# Substitutions in an antibody Fv against an EthD domain protein

Target, an EthD domain-containing protein from Sphingopyxis macrogoltabida: MPNERGTVVIVSKLIVLSNPVEGKEDEFNKWYDQQHVPDIMRVPGVVGAQRFRGGAGTKSGVGSFRYLAIFDIESPEPGLVVDEIMRRSGTDEMPRSDAISSTRFAMLYEPIGNRLEKA

Starting Fv, heavy and light variable domains: VH: EVQLQQSGAELVRPGSSVKISCKGSGYNFTLLYINWVKQRPGQGLEWIGQILALYDIINYNGKFKGKATLTADKSSSTAYMQLSSLTSEDSAVYFCASTRYSFFSDESFWGQGTSVTVSS VL: DIVLTQSPASLTVSLGQRATISCRASESVDDYGETFLHWYQQKPGQPPKLLIYRASNLASGIPARFSGSGSRTDFTLTINPVEADDVATYYCQQDFGRPLTFGGGTKLEIK

The predicted pose of the binder on its target:
Amino acid sequence: MPNERGTVVIVSKLIVLSNPVEGKEDEFNKWYDQQHVPDIMRVPGVVGAQRFRGGAGTKSGVGSFRYLAIFDIESPEPGLVVDEIMRRSGTDEMPRSDAISSTRFAMLYEPIGNRLEKA
Amino acid sequence: EVQLQQSGAELVRPGSSVKISCKGSGYNFTLLYINWVKQRPGQGLEWIGQILALYDIINYNGKFKGKATLTADKSSSTAYMQLSSLTSEDSAVYFCASTRYSFFSDESFWGQGTSVTVSS
Amino acid sequence: DIVLTQSPASLTVSLGQRATISCRASESVDDYGETFLHWYQQKPGQPPKLLIYRASNLASGIPARFSGSGSRTDFTLTINPVEADDVATYYCQQDFGRPLTFGGGTKLEIK
């Protein structure tokens, strides 16, 4: 159950690196922003999401990714949340797009220290 | 280690229902996807569906919607599958299994199987 | 639904020889830099037992004479050398998409 105070504790990060299919970048971003991120946010245990585009000097292609998505996961077993995301893919709950390249990559990271902020 | 213990064999009449149990031990039951798999005599394996008690997630193979109903009782660490409107096609061994092999696990734990025989 | 087609349906080999079992998926089961295809062994009266996960990773407690290879749609389970304990039916299984599906099975016998 969510905390009544509404505080989300950031425990783990799911990093997803991806590229659009050549010539379909606009379609890719539209699908990602309007369909894919909202679908992932509906998975229990996902508590945040943010997308990033590679900066100057970033290339796309094999071994190189133009887009990053970071999903915040709060769960006693973050791997189960990732498994559910993967298993929903291609279903009515999380439609796939022809605009995303098949060469995407994902990795789950746990925190090993406190988040530091400048006062 | 995860252990899954299933209820005993069932001999039932056509048109009735049966409820099979799968009791987990050796791990927090709510953190397991419990899958159900059907195997008819001399036949292959068929996935029925799964349940994750942590988030109350239930998924069915569309072929078994209306036939199978999955539930779980967290307090007894037990998952259940009810089969309704039984016919001879439902005579099979039914397995529960906790299987997770994606990014973070090579876990595969199976119950011993429950034989259901629908006899007219 | 993703259909997994195994070949052969049955296979007879001599002790000490190599057995090769094929599984073909109706669509790619690769995503996120991983392959969502697994191999099981099942002996009569027993539940299936995991041998290989994610196409090529040997499961805990499984002898190194079992190996898996392949990606996308074409996969192979290899048993080398075959031993008497390997008499069983072998299944491939995908969890790339729902519903989860199994291959039709390959029965291995020793002559």

The site centred on the target helix running from Pro78 to Arg87, which carried the acids Asp83 and Glu84 alongside nonpolar Leu80, Val82 and Met86. It extended to the preceding loop, with Pro76 and Glu77, and to strand residues including Val16 and Arg104 to Ala106. In the starting design, the heavy chain covered the loop and much of the helix, while the light chain met the helix's far end and the strands.

None of these antibodies was made or assayed; all structures and binding outcomes were computed. Binder residues are marked heavy or light, and numbering is sequential along each chain, not by an antibody scheme.

## Light Glu34Leu

Given light Glu34Leu, the mutant was expected to bind about as well as the starting design. Neither side chain at this CDR-L1 position touched the target consistently. Elsewhere, light Tyr32 gained a backbone hydrogen bond with target Ala106, while light Asp95 lost its salt bridge to target Arg87. The substitution was not kept.

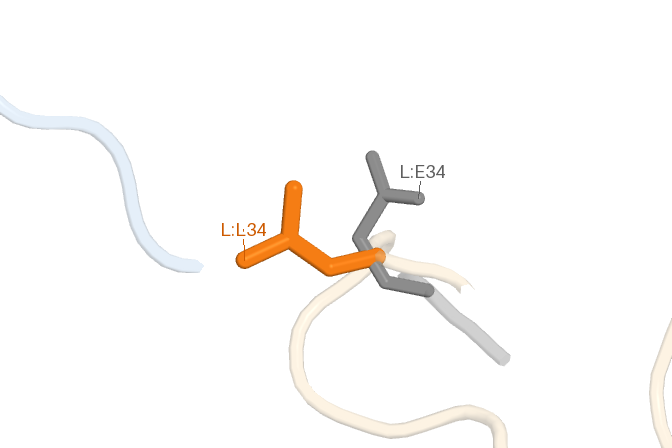
Light Glu34Leu, with no target residue near enough to draw; close-ups show old side chains in gray, new ones in orange and target residues in blue. Dashes in these pictures mark polar contacts in a single prediction; a bond that most other predictions lack is treated as absent in the text.

## Heavy Leu54Met, Phe103Glu and Phe104Trp

With heavy Leu54Met, Phe103Glu and Phe104Trp, the Fv was predicted to grip the target far worse, and could not be placed on it reliably. Heavy Leu54 had rested on target Pro76, and the two CDR-H3 phenylalanines had covered target Gly79, Val82, Met86, Ala106 and Leu108. A carboxylate would suit that nonpolar patch poorly, though any of the three substitutions could have contributed.

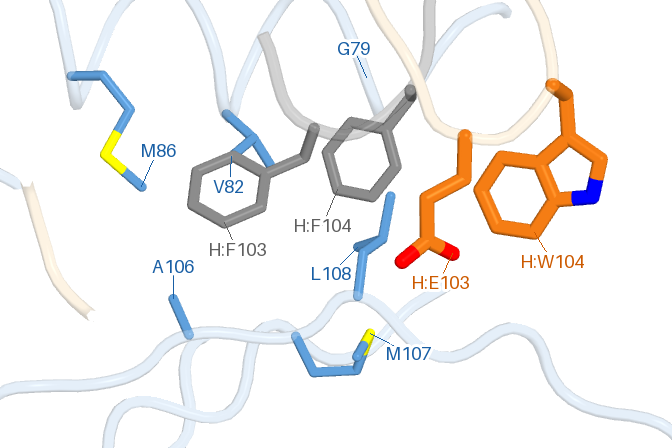
Heavy Phe103Glu and Phe104Trp laid onto the earlier pose, near target Val82, Met86, Ala106 and Leu108.

## Heavy Ile57Leu

When heavy Ile57Leu was introduced, predicted affinity fell steeply. The isoleucine, in CDR-H2, had lain against target Glu84, and the mutant had no dependable binding pose. Leucine differs only in where it branches, and the contacts did not explain so large an effect.

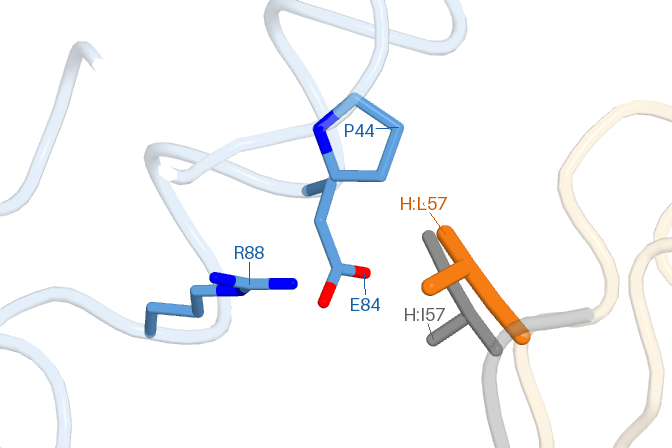
Heavy Ile57Leu beside target Pro44, Glu84 and Arg88.

## Heavy Phe104Ser

For the heavy Phe104Ser mutant, computed affinity declined sharply, and no trustworthy pose emerged. The ring had covered target Gly79, Val82 and Leu108. Small, polar serine could not fill that space, suggesting that the starting pose relied on this nonpolar contact.

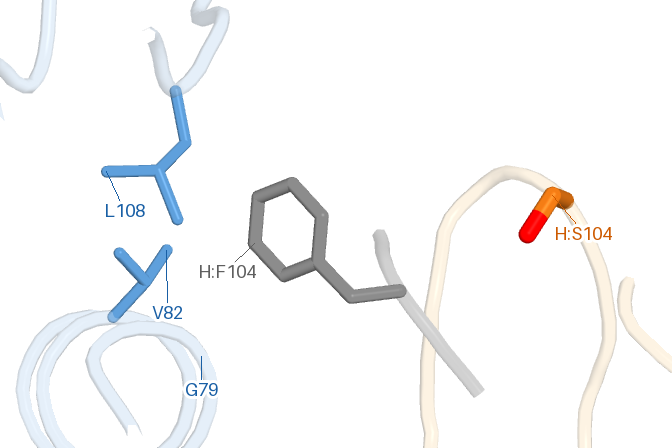
Heavy Phe104Ser laid onto the earlier pose, with target Gly79, Val82 and Leu108.

## Heavy Leu54Pro and Asn59Leu, light Tyr32Gly

Given heavy Leu54Pro and Asn59Leu with light Tyr32Gly, the mutant was expected to fall far short of the starting design, and its placement was uncertain. Glycine removed a ring that had spanned target Val16, Met86, Arg104 and Ala106. Proline replaced the leucine on target Pro76 and may have distorted CDR-H2, while heavy Asn59 had made no lasting contact. Their effects could not be separated.

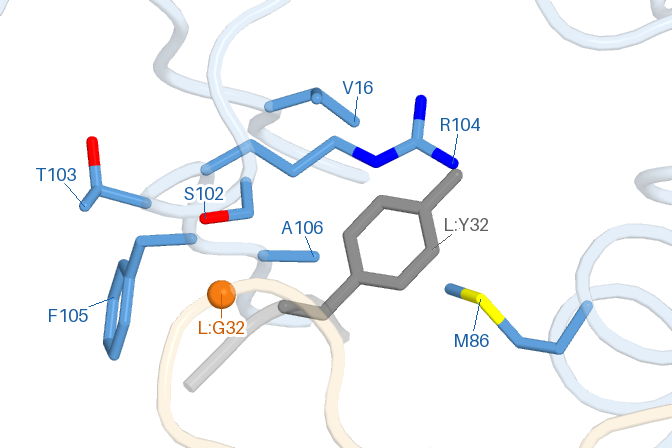
Light Tyr32Gly laid onto the earlier pose, near target Val16, Met86, Arg104 and Ala106.

## Heavy Ser102Phe and Phe104Ser, light Arg98Tyr

With heavy Ser102Phe and Phe104Ser plus light Arg98Tyr, the modelled grip was much weaker, with no reliable pose. The substitutions removed the hydroxyl that had bonded to target Asp83, the ring on target Val82 and Leu108, and the charge paired with target Glu84. Heavy Phe104Ser had been very damaging alone, so the mutant said little about the other two.

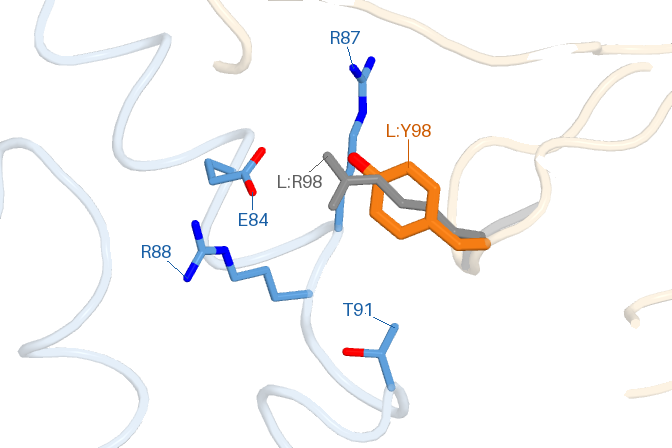
Light Arg98Tyr laid onto the earlier pose, near target Glu84, Arg87 and Arg88.

## Heavy Tyr33Arg and Ile57Leu

When heavy Tyr33Arg and Ile57Leu went in together, predicted affinity held about level. The tyrosine, in CDR-H1, had touched target Leu80 and hydrogen-bonded to target Glu84; arginine only grazed these and target Asp83. Heavy Leu57 lay against target Glu84 as isoleucine had, and heavy Asn59 gained a hydrogen bond to target Arg87, but light Asp95 and Arg98 lost their salt bridges. The cost of heavy Ile57Leu apparently depended on its surroundings. The starting design remained the best so far.

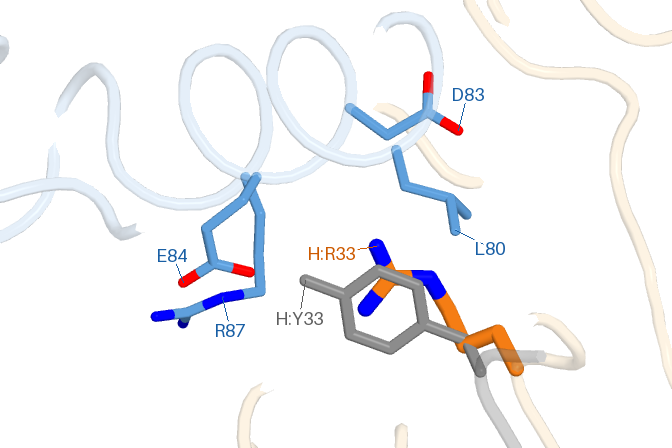
Heavy Tyr33Arg with target Leu80, Asp83, Glu84 and Arg87.

## Heavy Leu31Tyr, light Phe96Leu

For the mutant with heavy Leu31Tyr and light Phe96Leu, predicted affinity improved. Heavy Tyr31 kept the leucine's contacts with target Pro76 and Glu77, and a flat ring may suit a proline surface. In CDR-L3, light Leu96 gave up the phenylalanine's contact with target Arg96 and merely brushed target Met86. Light Tyr32 also gained contact with target Phe105 and a backbone hydrogen bond with target Ala106. Neither substitution could be credited alone, and both were carried forward.

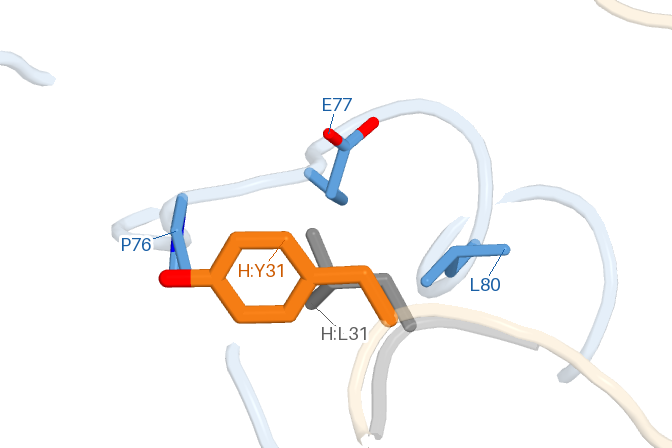
Heavy Leu31Tyr with target Pro76, Glu77 and Leu80.

## Heavy Tyr101Arg and Ser105Thr, light Glu34Leu

Given heavy Tyr101Arg and Ser105Thr with light Glu34Leu, the mutant was expected to surpass the best design so far. In CDR-H3, heavy Tyr101 had hardly reached target Asp83, whereas arginine formed a salt bridge with it and lay along target Gly79, despite the like charge of target Arg87 nearby. Heavy position 105 stayed out of contact.

The pose shifted, bringing heavy Phe103 against target Tyr109 and Glu110. Light Leu34, neutral when tried alone, now met target Met86, a good nonpolar match. The new charge pair plausibly helped but was not isolated. All three substitutions were kept.

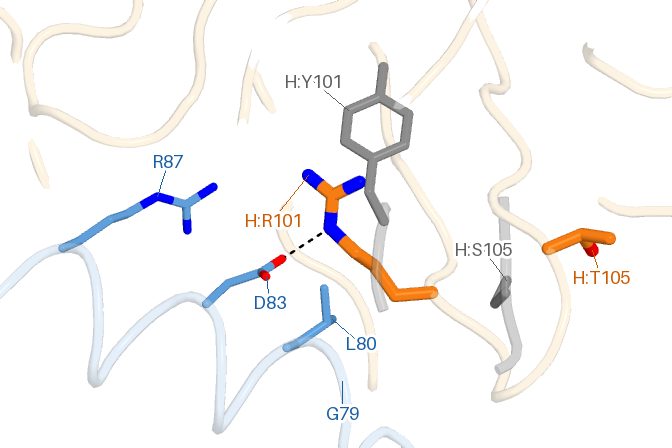
Heavy Tyr101Arg and Ser105Thr, with the old binder laid onto the new pose, near target Gly79, Leu80, Asp83 and Arg87.

## Light Leu100Phe

With light Leu100Phe, the Fv was predicted to grip the target better. The CDR-L3 leucine had only skimmed target Arg87, while phenylalanine settled against it, probably because an aromatic face is a good partner for arginine's long, flat-ended side chain. Heavy Arg101 also gained contact with target Leu80, and light Asp95 no longer sat close to the like charge of target Asp83. This became the best design so far.

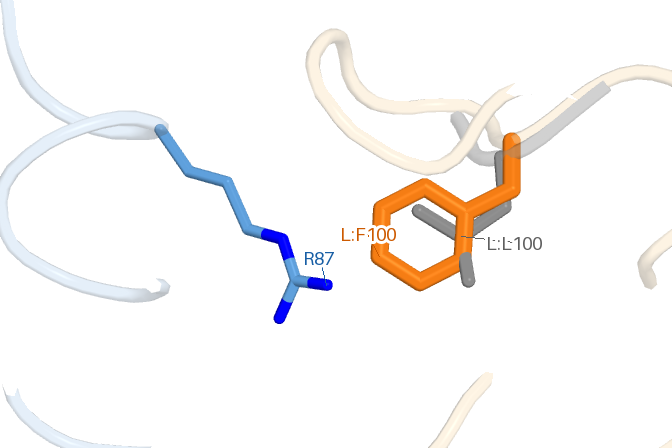
Light Leu100Phe with target Arg87.

## Heavy Arg101Tyr, Ser102Gln and Phe104Tyr

When heavy Arg101Tyr, Ser102Gln and Phe104Tyr were introduced, computed affinity dropped a long way. Heavy Tyr101 still touched target Gly79 and Asp83 but could not form the salt bridge. Heavy Ser102 and Phe104 had by now no regular target contact; their replacements grazed target Arg87 and met target Gly79, respectively. The pose moved, and heavy Arg100 lost its salt bridge to target Glu77. The added contacts apparently could not offset the lost charge pairs.

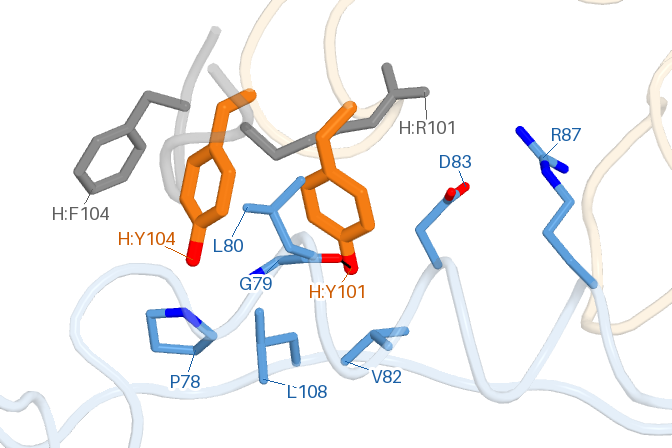
Heavy Arg101Tyr and Phe104Tyr near target Gly79, Leu80, Val82, Asp83 and Leu108.

## Heavy Asn28Asp, Ile57Leu and Arg101Tyr

For the mutant with heavy Asn28Asp, Ile57Leu and Arg101Tyr, modelled affinity declined greatly. Heavy position 28 made no contact either way. In a shifted pose, heavy Leu57 met target Arg87, where isoleucine had brushed target Pro44. Heavy Tyr101 hydrogen-bonded to target Glu77 in place of the arginine's salt bridge to target Asp83, and heavy Tyr33 switched its hydrogen bond from target Glu84 to Asp83. The missing positive charge was again a likely contributor.

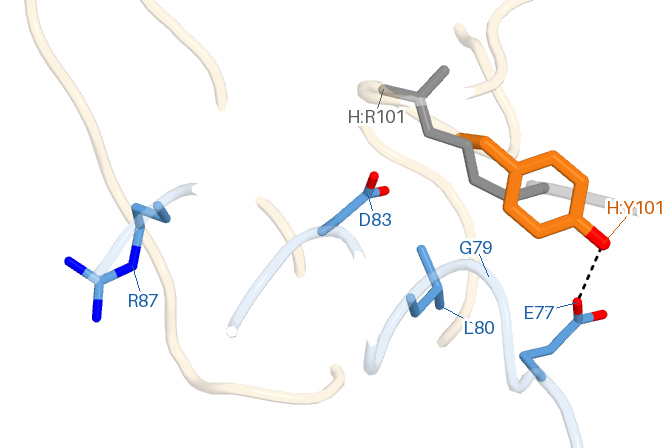
Heavy Arg101Tyr with target Glu77, Gly79, Leu80, Asp83 and Arg87.

## Light Arg98Tyr

Given light Arg98Tyr alone, the mutant was expected to bind far more weakly than the best design so far. Tyrosine kept the contact with target Arg87 and removed the like charge beside it, but gave up the salt bridge to target Glu84. The pose shifted, and heavy Arg100 lost its pairing with target Glu77. The bridge to target Glu84 therefore seemed worth more than relief from the repulsion.

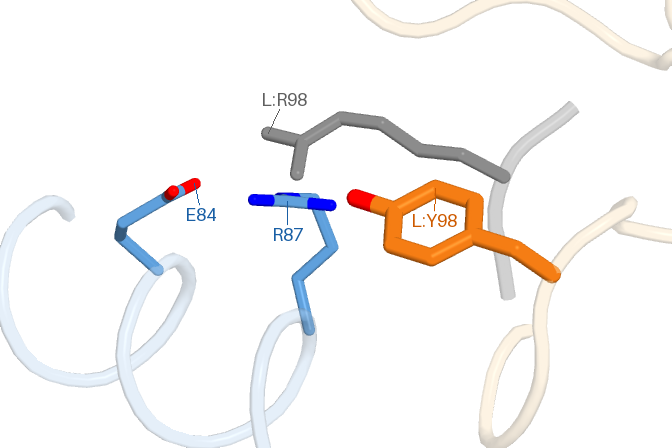
Light Arg98Tyr with target Glu84 and Arg87.

## Heavy Leu52Asn

With heavy Leu52Asn, the predicted grip was about the same. Neither residue at this CDR-H2 position engaged the target steadily, which probably explained why a polar side chain was tolerated. Heavy Tyr55 gained a hydrogen bond to target Ser75, and heavy Tyr27 stopped resting against target Glu77. The substitution was not adopted.

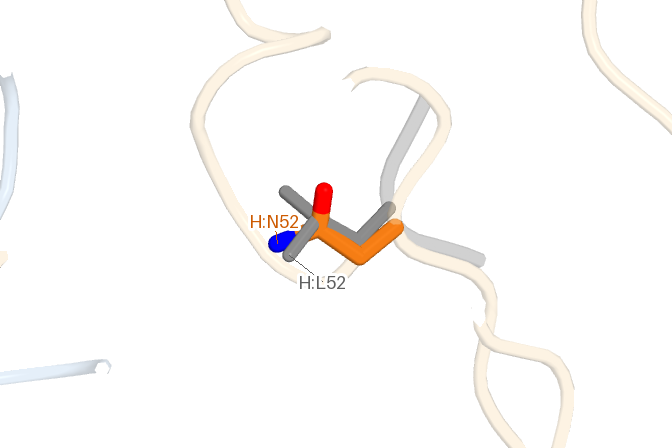
Heavy Leu52Asn, with no target residue close enough to draw.

## Light Tyr32His

When light Tyr32His was put into the Fv, predicted affinity fell. Histidine preserved the contacts with target Met86, Arg104, Phe105 and Ala106, including the backbone hydrogen bond with Ala106, but no longer reached target Val16. The smaller, more polar ring probably filled this largely nonpolar site less well.

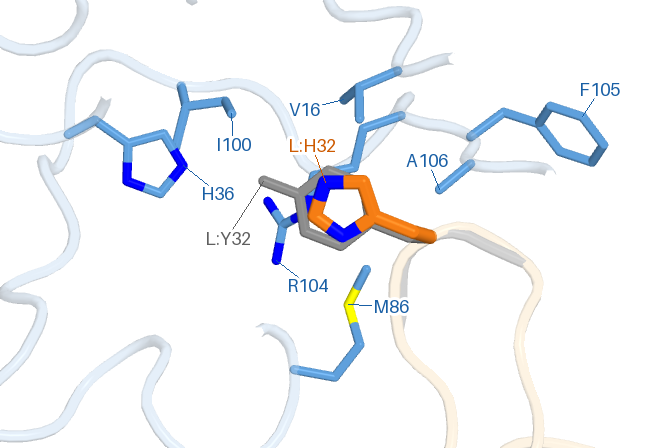
Light Tyr32His with target Val16, Met86, Arg104, Phe105 and Ala106.

## Light Phe100Trp

For the light Phe100Trp mutant, computed affinity declined steeply. Tryptophan made only glancing contact with target Arg87, where phenylalanine had sat snugly. Light Asp95 lost its salt bridge to that arginine and light Phe36 left target Asp83, although light Arg98 gained a bridge to target Glu93. The larger ring seemed to fit poorly and unsettle its neighbours.

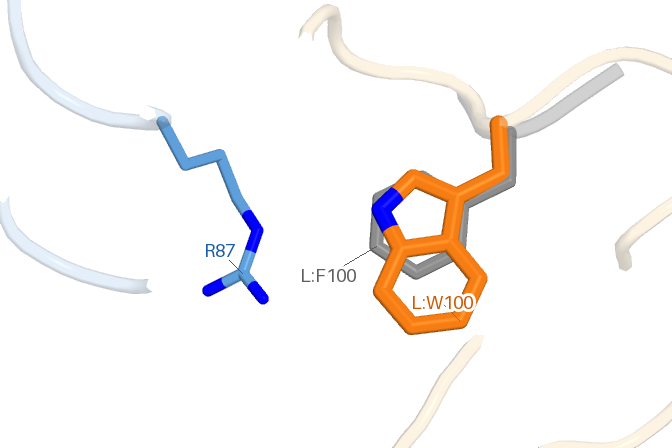
Light Phe100Trp with target Arg87.

## Heavy Ile57Leu, Arg101Tyr and Ser102Gln

Given heavy Ile57Leu, Arg101Tyr and Ser102Gln, the mutant was expected to fall short of the best design so far. The pose shifted, with heavy Leu57 on target Arg87 and heavy Tyr101 again trading the salt bridge to target Asp83 for a hydrogen bond to target Glu77. Heavy Gln102 made a backbone hydrogen bond to target Asp83, where serine had made no contact. That may have softened the loss relative to the similar mutant carrying heavy Asn28Asp, but the absence of that aspartate could also have mattered.

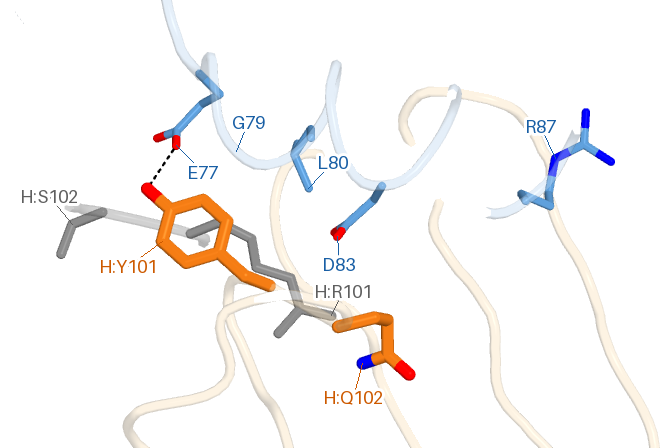
Heavy Arg101Tyr and Ser102Gln with target Glu77, Gly79, Leu80, Asp83 and Arg87.

## The resulting design and what the target wants

The best design overall carried heavy Leu31Tyr, Tyr101Arg and Ser105Thr with light Glu34Leu, Phe96Leu and Leu100Phe. It was predicted to bind far better than the start, with a confidently modelled interface.

Final sequence: VH: EVQLQQSGAELVRPGSSVKISCKGSGYNFTYLYINWVKQRPGQGLEWIGQILALYDIINYNGKFKGKATLTADKSSSTAYMQLSSLTSEDSAVYFCASTRRSFFTDESFWGQGTSVTVSS VL: DIVLTQSPASLTVSLGQRATISCRASESVDDYGLTFLHWYQQKPGQPPKLLIYRASNLASGIPARFSGSGSRTDFTLTINPVEADDVATYYCQQDLGRPFTFGGGTKLEIK

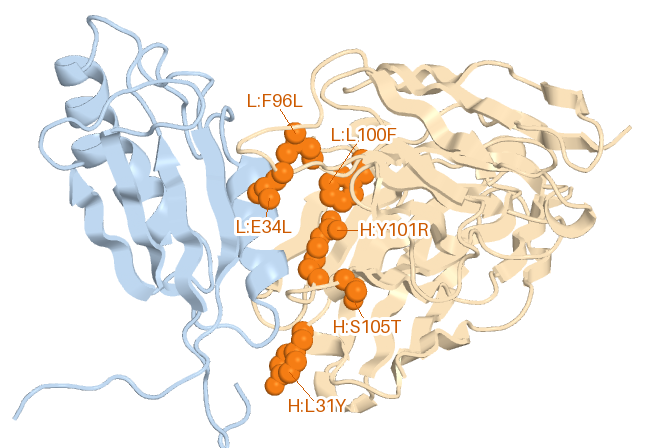
The final complex, with the target pale blue, the binder pale orange and side chains that differ from the start as orange spheres.

The predictions favored positive charges facing the target's acids: heavy Arg100 at Glu77, heavy Arg101 at Asp83 and light Arg98 at Glu84, which also took a hydrogen bond from heavy Tyr33. Light Asp31 answered target Arg96 and Arg104, and light Asp95 answered target Arg87. Only light Arg98 among these charges was changed in isolation.

They also favored rings of the proper size: phenylalanine over leucine or tryptophan at light 100, against target Arg87, and tyrosine over histidine at light 32, reaching target Val16. In the best design, light Leu34, Phe36 and Leu96 surrounded target Met86, heavy Tyr31 and Leu54 covered target Pro76, and heavy Phe103 lay on target Pro78 and Leu108 to Glu110.

The predictions argued against replacing the arginines at heavy 101 or light 98 with tyrosine and, in the starting pose, against serine at heavy 104. Heavy Ile57Leu appeared in no improved mutant. Single substitutions that stayed out of contact brought no predicted gain.